The target was a universal stress protein from Nocardia. Its binding site was a stretch of largely hydrophobic beta strand, flanked by helices and arginine-bearing loops.

Target sequence: MHGEPDVERGADGPVVVGVDGTANSLPAVRMAFEEASRRKVPLIAVHAWSDSSGFDLEVLGWDAIRERADLQLSEWLADCGDEFPDVTVERRVSGDTPVRALLEYADAAQLLVVGTHGRGGLGRLALGSVSTALLHAAACPVLVVGSRETPR

Starting minibinder, 80 residues: SYYFNENGRAAEAYFKDGNLVIELGYAKPGEPFRPDPDDPYLFIPYEQVKDKSNEEILELARKFAKRYGAKLIWPPELLQ

In silico complex, binder last:
């Protein structure tokens, strides 16, 4: 949520969250569910598949990879889905880079939520490479979530 | 104080390359804002702020800060 709930920027648009299955993405997932619930809009959870699973696209084909990655994505979202049953969740698995995958959905989104690697306080703004690229290209506000699951 | 919570929870807003950045962290009277890298950051792209008045920008930042229990600390020169 930023600005008026839904009045300032595409009030109908979804919240979009990038999910990579690491511990750094879990706080972003939870915050994205909270934002979607509060805004009463769908959540689009985007996972950019890569070689993290050890499978090769040329060996398995994209349909098989997408189905397995979608199952993984569903598992990563399960706890938050149970906690926020009012949120309609749409899952998307992409073969593009994380940045390109997220930007595809950001054009219609009212908020893009991404995690970070939580760098120390040596600078005012600590960002991962994906977050930095999104800030240069995204057409919607971007919420970059650190390791704290719920701000105080 | 008018600009500080008793628990020190604070937010600060600034512009980076025309984009509005709102950070969360802590502040005490007489000391600089200390961003907390574990807190979320909000970026609003230039295209969505370029036509907004300073008052509208302050309200955006205050709404974000309020959602996370923080008091917005805005440098006086940005209020002009």
């Amino acid at each position: 949520m930023h600005g008026e709930p839904d009045v300032e920027r595409g009030a109908d648009g979804p919240v979009v969250v990038g999910v990579d299955g690491t511990a750094n993405s879990l706080p972003a997932v939870r915050m994205a569910f909270e934002e979607a619930s509060r805004r009463k809009v769908p959540l689009i959870a985007v996972h950019a598949w890569s070689d993290s699973s050890g499978f090769d696209l040329e060996v398995l084909g994209w349909d098989a990879i997408r189905e397995r990655a979608d199952l993984q994505l569903s598992e990563w979202l399960a706890d938050c889905g149970d906690e926020f049953p009012d949120v309609t969740v749409e899952r998307r698995v992409s073969g593009d880079t994380p940045v390109r995958a997220l930007l595809e959905y950001a054009d219609a989104a009212q908020l893009l939520v991404v995690g970070t690697h939580g760098r120390g306080g040596l600078g005012r703004l600590a960002l991962g490479s994906v977050s930095t690229a999104l800030l240069h290209a995204a057409a919607c506000p971007v919420l970059v979530v650190g390791s704290r699951e719920t701000p105080r | 104080s008018y600009y500080f919570n008793e628990n020190g929870r604070a937010a600060e807003a600034y512009f980076k390359d025309g984009n509005l950045v709102i950070e969360l962290g802590y502040a005490k009277p007489g000391e600089p804002f200390r961003p907390d890298p574990d807190d979320p950051y909000l970026f609003i792209p230039y295209e969505q702020v370029k036509d907004k008045s300073n008052e509208e920008i302050l309200e955006l930042a205050r709404k974000f800060a309020k959602r996370y229990g923080a008091k917005l600390i805005w440098p006086p020169e940005l209020l002009q």

The binder's third strand, residues 41 to 45, paired through its backbone with target Val142 and Val144, while its helix lay against target Met31, Glu35, Arg38 and Leu143. Every structure and every gain or loss in binding here was a computed prediction, unchecked by experiment. Each variant made two binder mutations in the current lead, so neither could be judged alone.

## Variant 1

We began with p.Asp36Ser and p.Tyr41Thr. Loop residue Asp36 had formed a salt bridge with target Arg148, and strand residue Tyr41 had rested against target Leu125, Leu127 and Val144.

The variant ranked better and became the current lead. Ser36 found no lasting partner, and Thr41 kept only the backbone hydrogen bond to Val144. The binder repositioned, losing some contact with target Arg124 but separating its own Arg9 from Arg148. Relief of that repulsion may have helped, as may threonine's preference for strands.

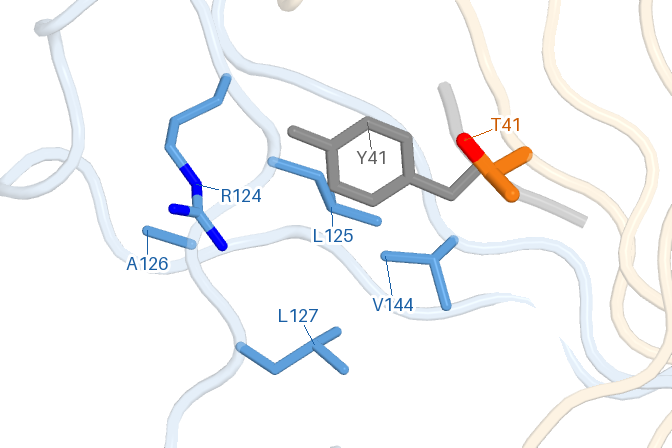
Position 41 in p.Tyr41Thr near target Leu125, Leu127 and Val144, with the old side chain gray, the new one orange and target residues blue. Only one of the repeated predictions is pictured each time, with dashes for its possible hydrogen bonds; the description keeps to bonds found in a majority of the models.

## Variant 2

Next came p.Pro37Tyr and p.Thr41Phe. In the loop, Pro37 had touched target Gly123, while Thr41 had bonded to the backbone of target Val144.

This pair ranked worse. Tyr37 only grazed the target's glycine-rich loop. Phe41 reached Leu125, Leu127 and Val144, but binder Phe43 lost its contacts with Leu125 and Val144. The two rings may have competed for one surface, or the loop may have missed proline's stiffness.

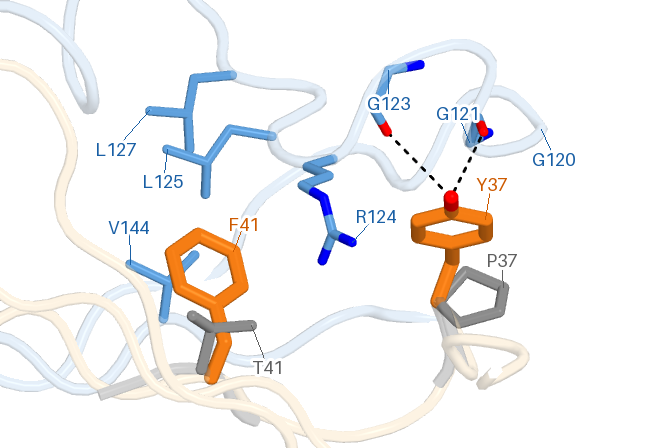
The mutations p.Pro37Tyr and p.Thr41Phe beside target Gly123, Arg124, Leu125, Leu127 and Val144.

## Variant 3

Here p.Asp38Ser changed a loop residue lying against target Arg148, and p.Ile44Met changed a strand residue lying against target Pro141.

The result ranked far worse. Ser38 merely brushed Gly146 and Ser147, while Met44 still met Pro141. Removing a negative charge beside an arginine was a plausible cost, as was replacing a branched, strand-favoring side chain with a flexible one.

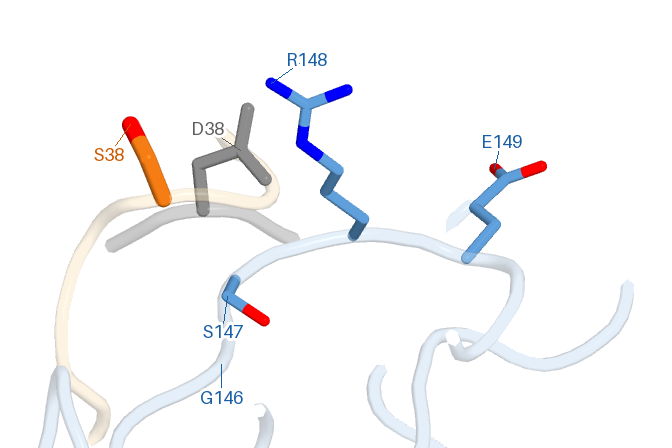
The site of p.Asp38Ser, with target Gly146, Ser147 and Arg148.

## Variant 4

Both p.Leu42Lys and p.Phe43Val fell in the pairing strand. Leu42 had touched target Leu143, and Phe43 had covered target Leu125, Leu135 and Val144.

Together they ranked far worse. Lys42 still met Leu143 and formed a salt bridge with target Glu8, but approached the like-charged Arg39. Val43 kept Leu135 and the backbone bond to Val142, yet lost Leu125 and Val144. The new bridge apparently could not offset a less hydrophobic interface.

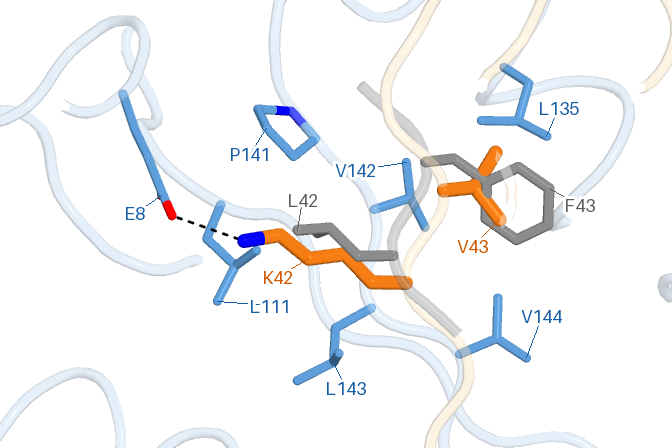
The mutations p.Leu42Lys and p.Phe43Val among target Glu8, Leu135, Leu143 and Val144.

## Variant 5

This variant combined p.Thr41Phe with p.Arg67Trp. Thr41 had paired with target Val144. Helix residue Arg67 had made a salt bridge with target Glu35 while lying against the like-charged Arg38.

It ranked far worse than the current lead. Phe41 added side-chain contact with Leu125 and Val144, and Trp67 stayed against Arg38 but could not bridge to Glu35. The lost charge pair, or the added bulk at either position, may have been responsible.

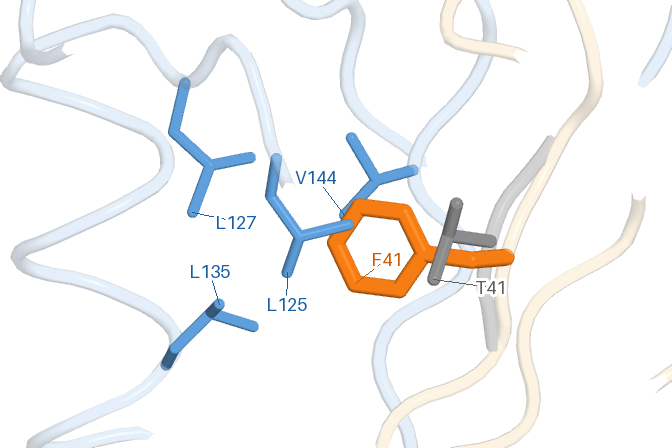
A close view of p.Thr41Phe with target Leu125, Leu127, Leu135 and Val144.

## Variant 6

We then came to p.Asn19Tyr and p.Glu77Lys. Asn19, in the second strand, had hydrogen-bonded to the backbone of target Leu135, whereas loop residue Glu77 had no regular partner on the target.

The combination ranked far worse. Tyr19 kept the hydrogen bond and also leaned on Leu135, and Lys77 remained unengaged. The contacts did not explain the drop, although added positive charge might have suited this arginine-rich site poorly.

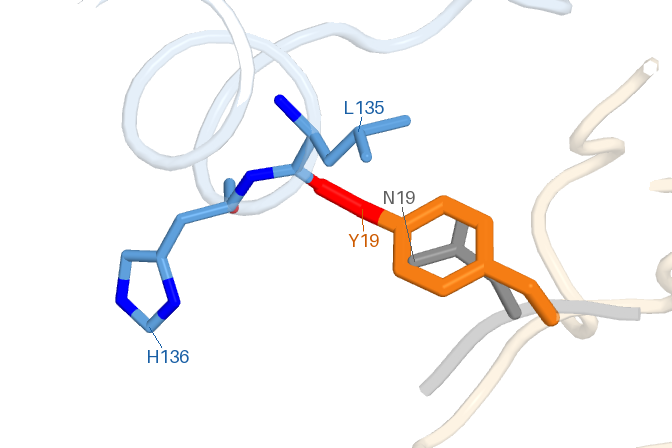
The mutation p.Asn19Tyr next to target Leu135 and His136.

## Variant 7

Adjacent helix residues changed in p.Arg67Gln and p.Tyr68Pro. Arg67 had engaged target Glu35 and Arg38, and Tyr68 had rested on target Met31.

This variant ranked worse. Neither new residue held on to the target, binder Lys66 came near the like-charged Arg38, and binder Phe43 lost Leu125. Proline lacks the backbone hydrogen that a helix needs, so local distortion may have compounded the missing contacts.

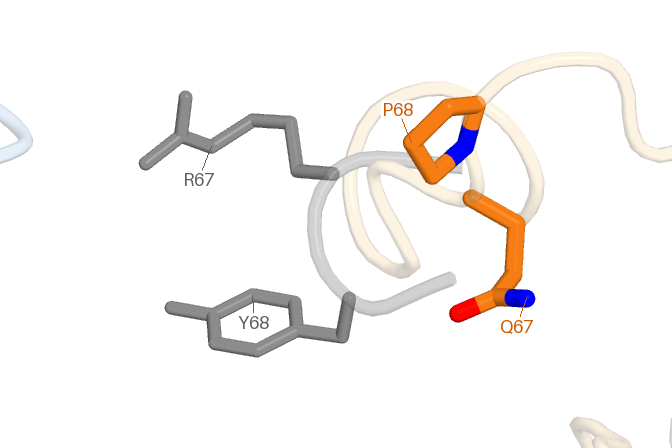
The mutations p.Arg67Gln and p.Tyr68Pro, with the old binder laid onto the new pose and no target residue near enough to draw.

## Variant 8

In p.Asn19Glu and p.Tyr68Phe, the original residues were the strand asparagine bonded to the backbone of target Leu135 and the helix tyrosine on target Met31.

The ranking was essentially unchanged, and the current lead stayed. Glu19 only skimmed Leu135, while Phe68 preserved the Met31 contact. Unless opposing effects cancelled, the asparagine's hydrogen bond and the tyrosine's hydroxyl both seemed dispensable.

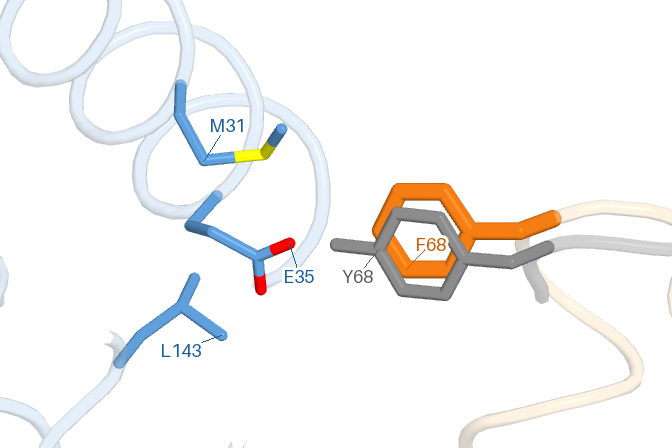
The site of p.Tyr68Phe, with target Met31, Glu35 and Leu143.

## Variant 9

The mutations p.Leu42Tyr and p.Arg67Glu replaced the strand leucine on target Leu143 and the helix arginine bridged to target Glu35.

They ranked far worse, and the complex could not be modelled reliably enough to read new contacts. Tyrosine might have crowded the paired strands, and glutamate might have been repelled by Glu35.

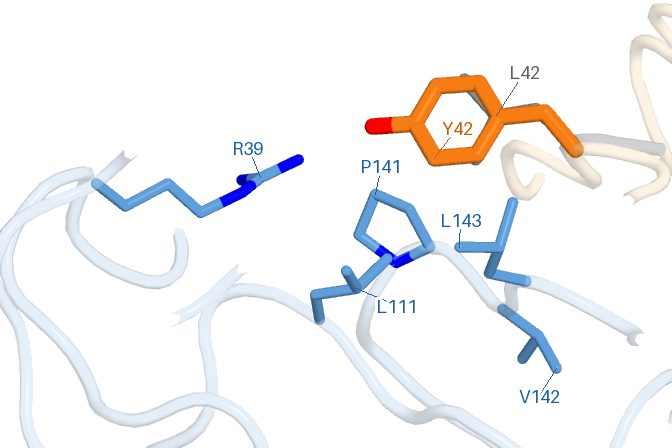
The mutation p.Leu42Tyr in an uncertain model, near target Leu111, Pro141 and Leu143.

## Variant 10

Now p.Pro40Tyr accompanied p.Thr41Phe. Pro40, just before the pairing strand, had nestled among target Met31, Leu143 and Val145, with Thr41 bonded to target Val144.

A far worse ranking followed. Tyr40 kept Met31 and Val145 but lost Leu143. Phe41 reached Arg124, Leu125 and Val144, while binder Phe43 lost Leu125. Even with a new backbone bond from binder Asp39 to target Gly146, the neighboring rings seemed to fit less well than the compact originals.

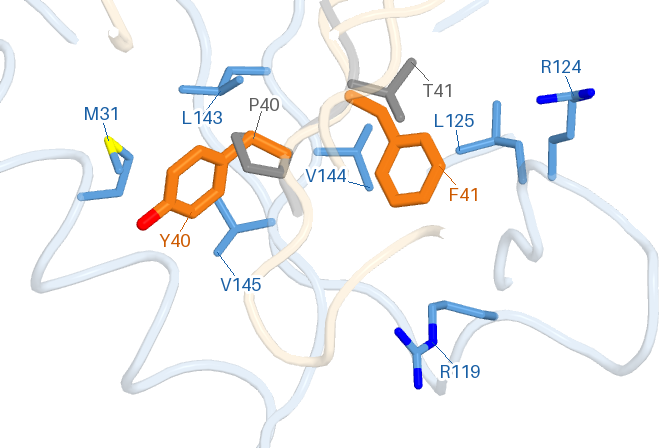
The mutations p.Pro40Tyr and p.Thr41Phe beside target Met31, Leu125, Leu143, Val144 and Val145.

## Variant 11

This time p.Thr41Phe came with p.Phe64Arg. Thr41 had supplied its backbone bond to target Val144, and Phe64 had reached from the helix to target Leu143.

The variant ranked far worse and yielded no trustworthy binding geometry. A charge on the hydrophobic Leu143 was a plausible cause, though Phe41 had also appeared in other lower-ranked variants.

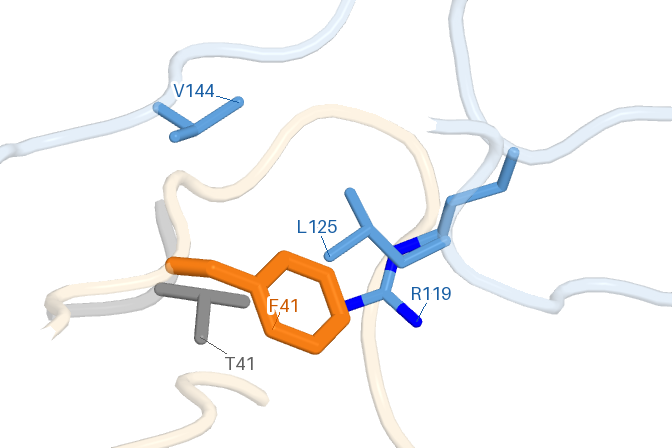
An uncertain model of p.Thr41Phe near target Arg119, Leu125 and Val144.

## Variant 12

Two aromatic residues changed in p.Phe43Gln and p.Tyr68Ile. Strand residue Phe43 had spanned target Leu125, Leu135 and Val144, and helix residue Tyr68 had covered target Met31.

These ranked far worse, with the binder's placement too uncertain to assign contacts. Polar glutamine was probably a poor match for the hydrophobic patch, and isoleucine may have covered Met31 less well than a ring.

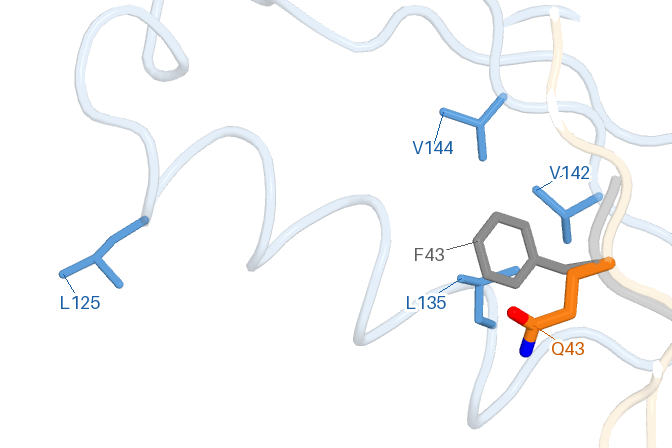
The mutation p.Phe43Gln in an uncertain model, with target Leu125, Leu135, Val142 and Val144.

## Variant 13

The helix carried both p.Phe64Ser and p.Arg67Lys. Phe64 had touched target Leu143, and Arg67 had paired with target Glu35 alongside Arg38.

The pair ranked worse. Ser64 fell out of contact, and Lys67 sat near the like-charged target Arg39 without bridging to Glu35. Binder Tyr68 moved from Met31 to Glu35. Lost hydrophobic cover may have mattered, and keeping a positive charge did not preserve arginine's contacts.

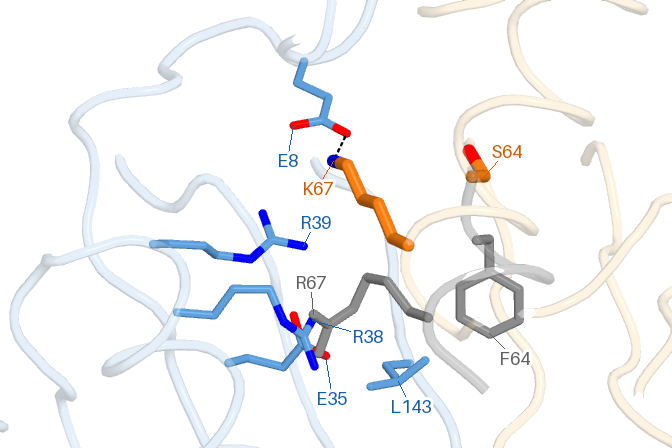
The mutations p.Phe64Ser and p.Arg67Lys near target Glu35, Arg38, Arg39 and Leu143.

## Variant 14

Next were p.Thr41Val and p.Gln48Leu. Thr41 had paired with target Val144. Gln48, in the loop after the strand, had touched target Pro141 and hydrogen-bonded to the backbone of Ala139.

This variant ranked better and took over as the current lead. Val41 kept the backbone bond. Leu48 gave up glutamine's hydrogen bond but lay against target Arg9, Cys140 and Pro141, and binder Leu60 gained contact with target Val7. Broader nonpolar contact probably helped, while valine retained threonine's strand-friendly shape.

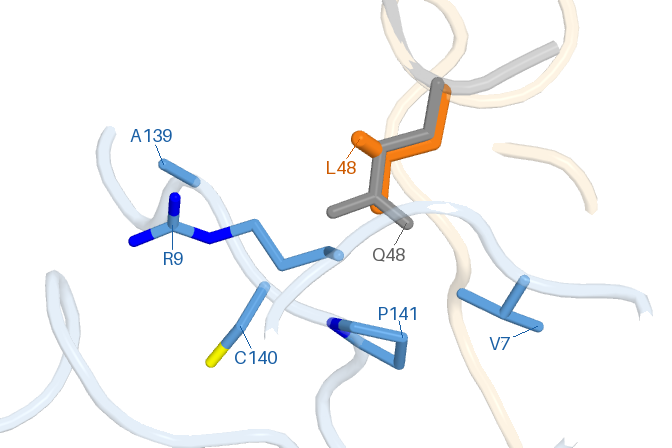
The site of p.Gln48Leu, with target Val7, Arg9, Ala139, Cys140 and Pro141.

## Variant 15

In the strand, p.Val41Thr joined p.Leu42Tyr. Val41 had bonded to the backbone of target Val144, and Leu42 had rested on target Leu143.

The outcome was a far worse ranking. Thr41 kept its bond and touched Leu125, and Tyr42 met Leu111, Pro141 and Leu143. However, the binder moved, parting its Ile44 from target Pro141 and its Leu48 from target Arg9. Since threonine had served in an earlier lead, the bulky tyrosine was the likelier cause.

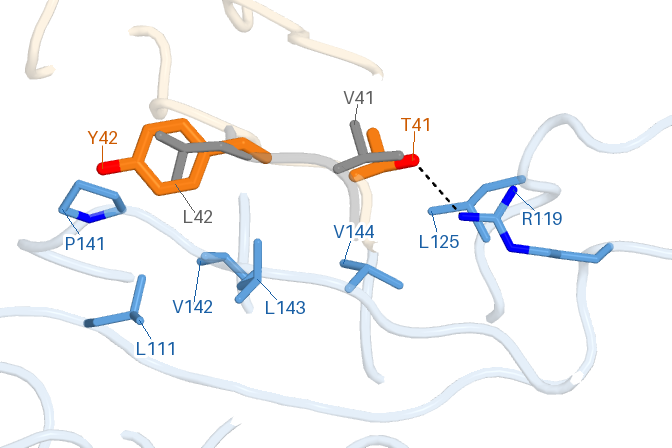
The mutations p.Val41Thr and p.Leu42Tyr among target Leu111, Leu125, Pro141, Leu143 and Val144.

## Variant 16

Here the mutations were p.Pro35Glu and p.Leu42Gln. Loop residue Pro35 had only brushed target Leu122, while Leu42 had lain against target Leu143.

The design ranked worse. Glu35 of the binder formed a salt bridge with target Arg119, and Gln42 hydrogen-bonded to the backbone of Val142 while still touching Leu143. As the binder resettled, Ile44, Pro45 and Leu48 lost target Pro141, Cys140 and Arg9, respectively. The polar gains seemingly did not repay that lost packing.

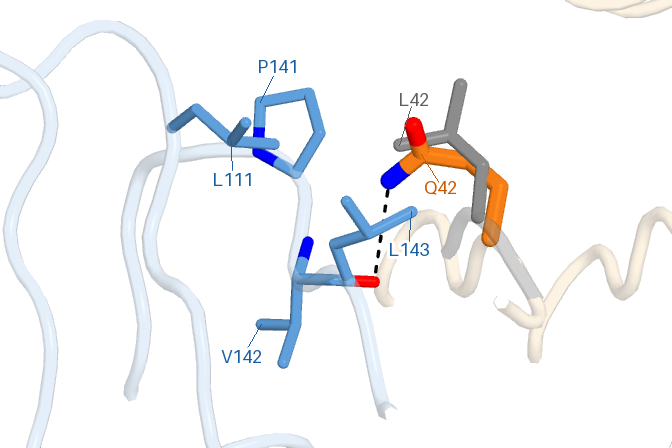
The mutation p.Leu42Gln beside target Leu111, Pro141, Val142 and Leu143.

## Variant 17

Both p.Ile44Met and p.Leu48Ile exchanged one hydrophobic residue for another. Ile44 had touched target Pro141, and Leu48 had touched target Arg9, Cys140 and Pro141.

They ranked worse. Met44 kept Pro141, while Ile48 kept Cys140 and Pro141 but traded Arg9 for Ala139. The binder's position changed, and its Leu60 lost target Val7. Side-chain shape, beyond hydrophobicity alone, appeared to matter here.

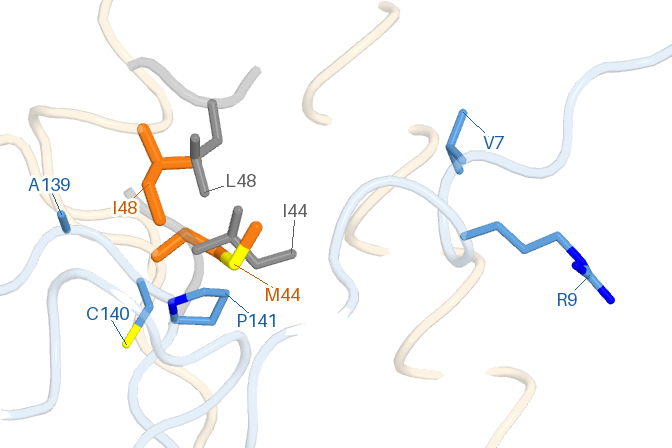
The mutations p.Ile44Met and p.Leu48Ile near target Val7, Arg9, Ala139, Cys140 and Pro141.

## Variant 18

This variant carried p.Leu60Ile and p.Trp74Glu. Helix residue Leu60 had met target Asp6 and Val7, whereas loop residue Trp74 had made no consistent target contact.

It ranked better and became the current lead. Ile60 kept Val7 but not Asp6, binder Lys52 also reached Val7, and Glu74 stayed clear of the target. A closer fit around Val7 or extra negative charge may have helped, but the contacts did not settle the reason.

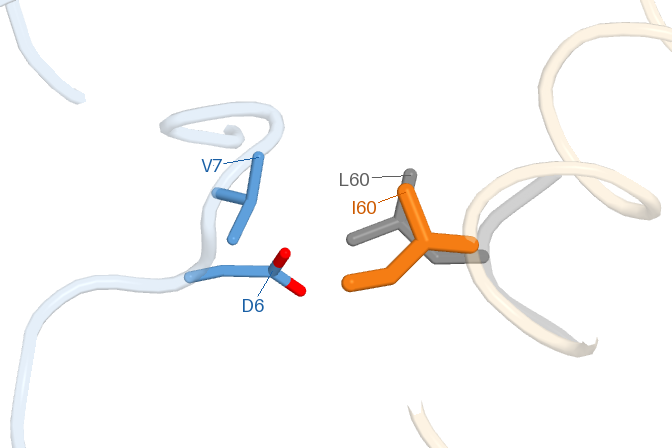
The site of p.Leu60Ile, with target Asp6 and Val7.

## What the target wanted

Variant 18 was the best design overall, ranking far better than the start, with a confidently predicted interface. It carried p.Asp36Ser, p.Tyr41Val, p.Gln48Leu, p.Leu60Ile and p.Trp74Glu.

Final sequence: SYYFNENGRAAEAYFKDGNLVIELGYAKPGEPFRPSPDDPVLFIPYELVKDKSNEEILEIARKFAKRYGAKLIEPPELLQ

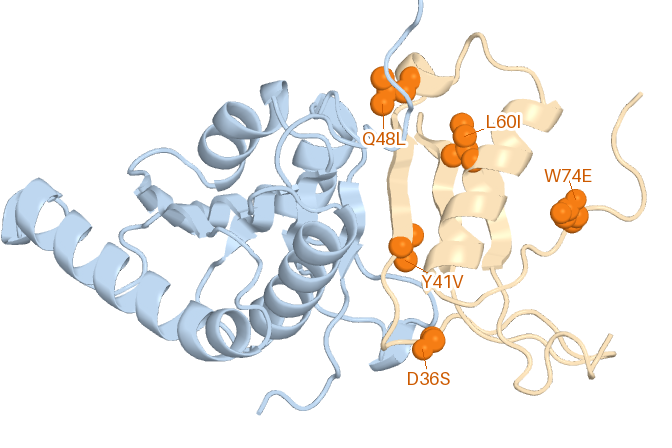
The whole final complex, with the target pale blue, the binder pale orange and side chains that differed from the start as orange spheres.

The predictions favored a binder strand paired with target Val142 and Val144 and lined with well-fitting hydrophobic side chains. That meant a small, branched residue such as valine at 41, leucine at 42 against Leu143, and phenylalanine at 43 over Leu125, Leu135 and Val144. Beyond the strand's center, they favored Ile44, Leu48 and Ile60 around target Val7, with the first two also on Pro141.

On the other flank, the preferred designs kept binder Pro40 and Phe64 against Leu143, an aromatic ring at 68 on Met31, and Asp38 beside target Arg148. Arginine at 67 was also favored, although its salt bridge to target Glu35 was absent from the final model.

Within the limits of paired mutations, the predictions argued against phenylalanine at 41, bulky or polar replacements at 42, smaller or polar residues at 43 and 64, and proline in the helix. New salt bridges were not enough when they came at the expense of hydrophobic fit along the strand.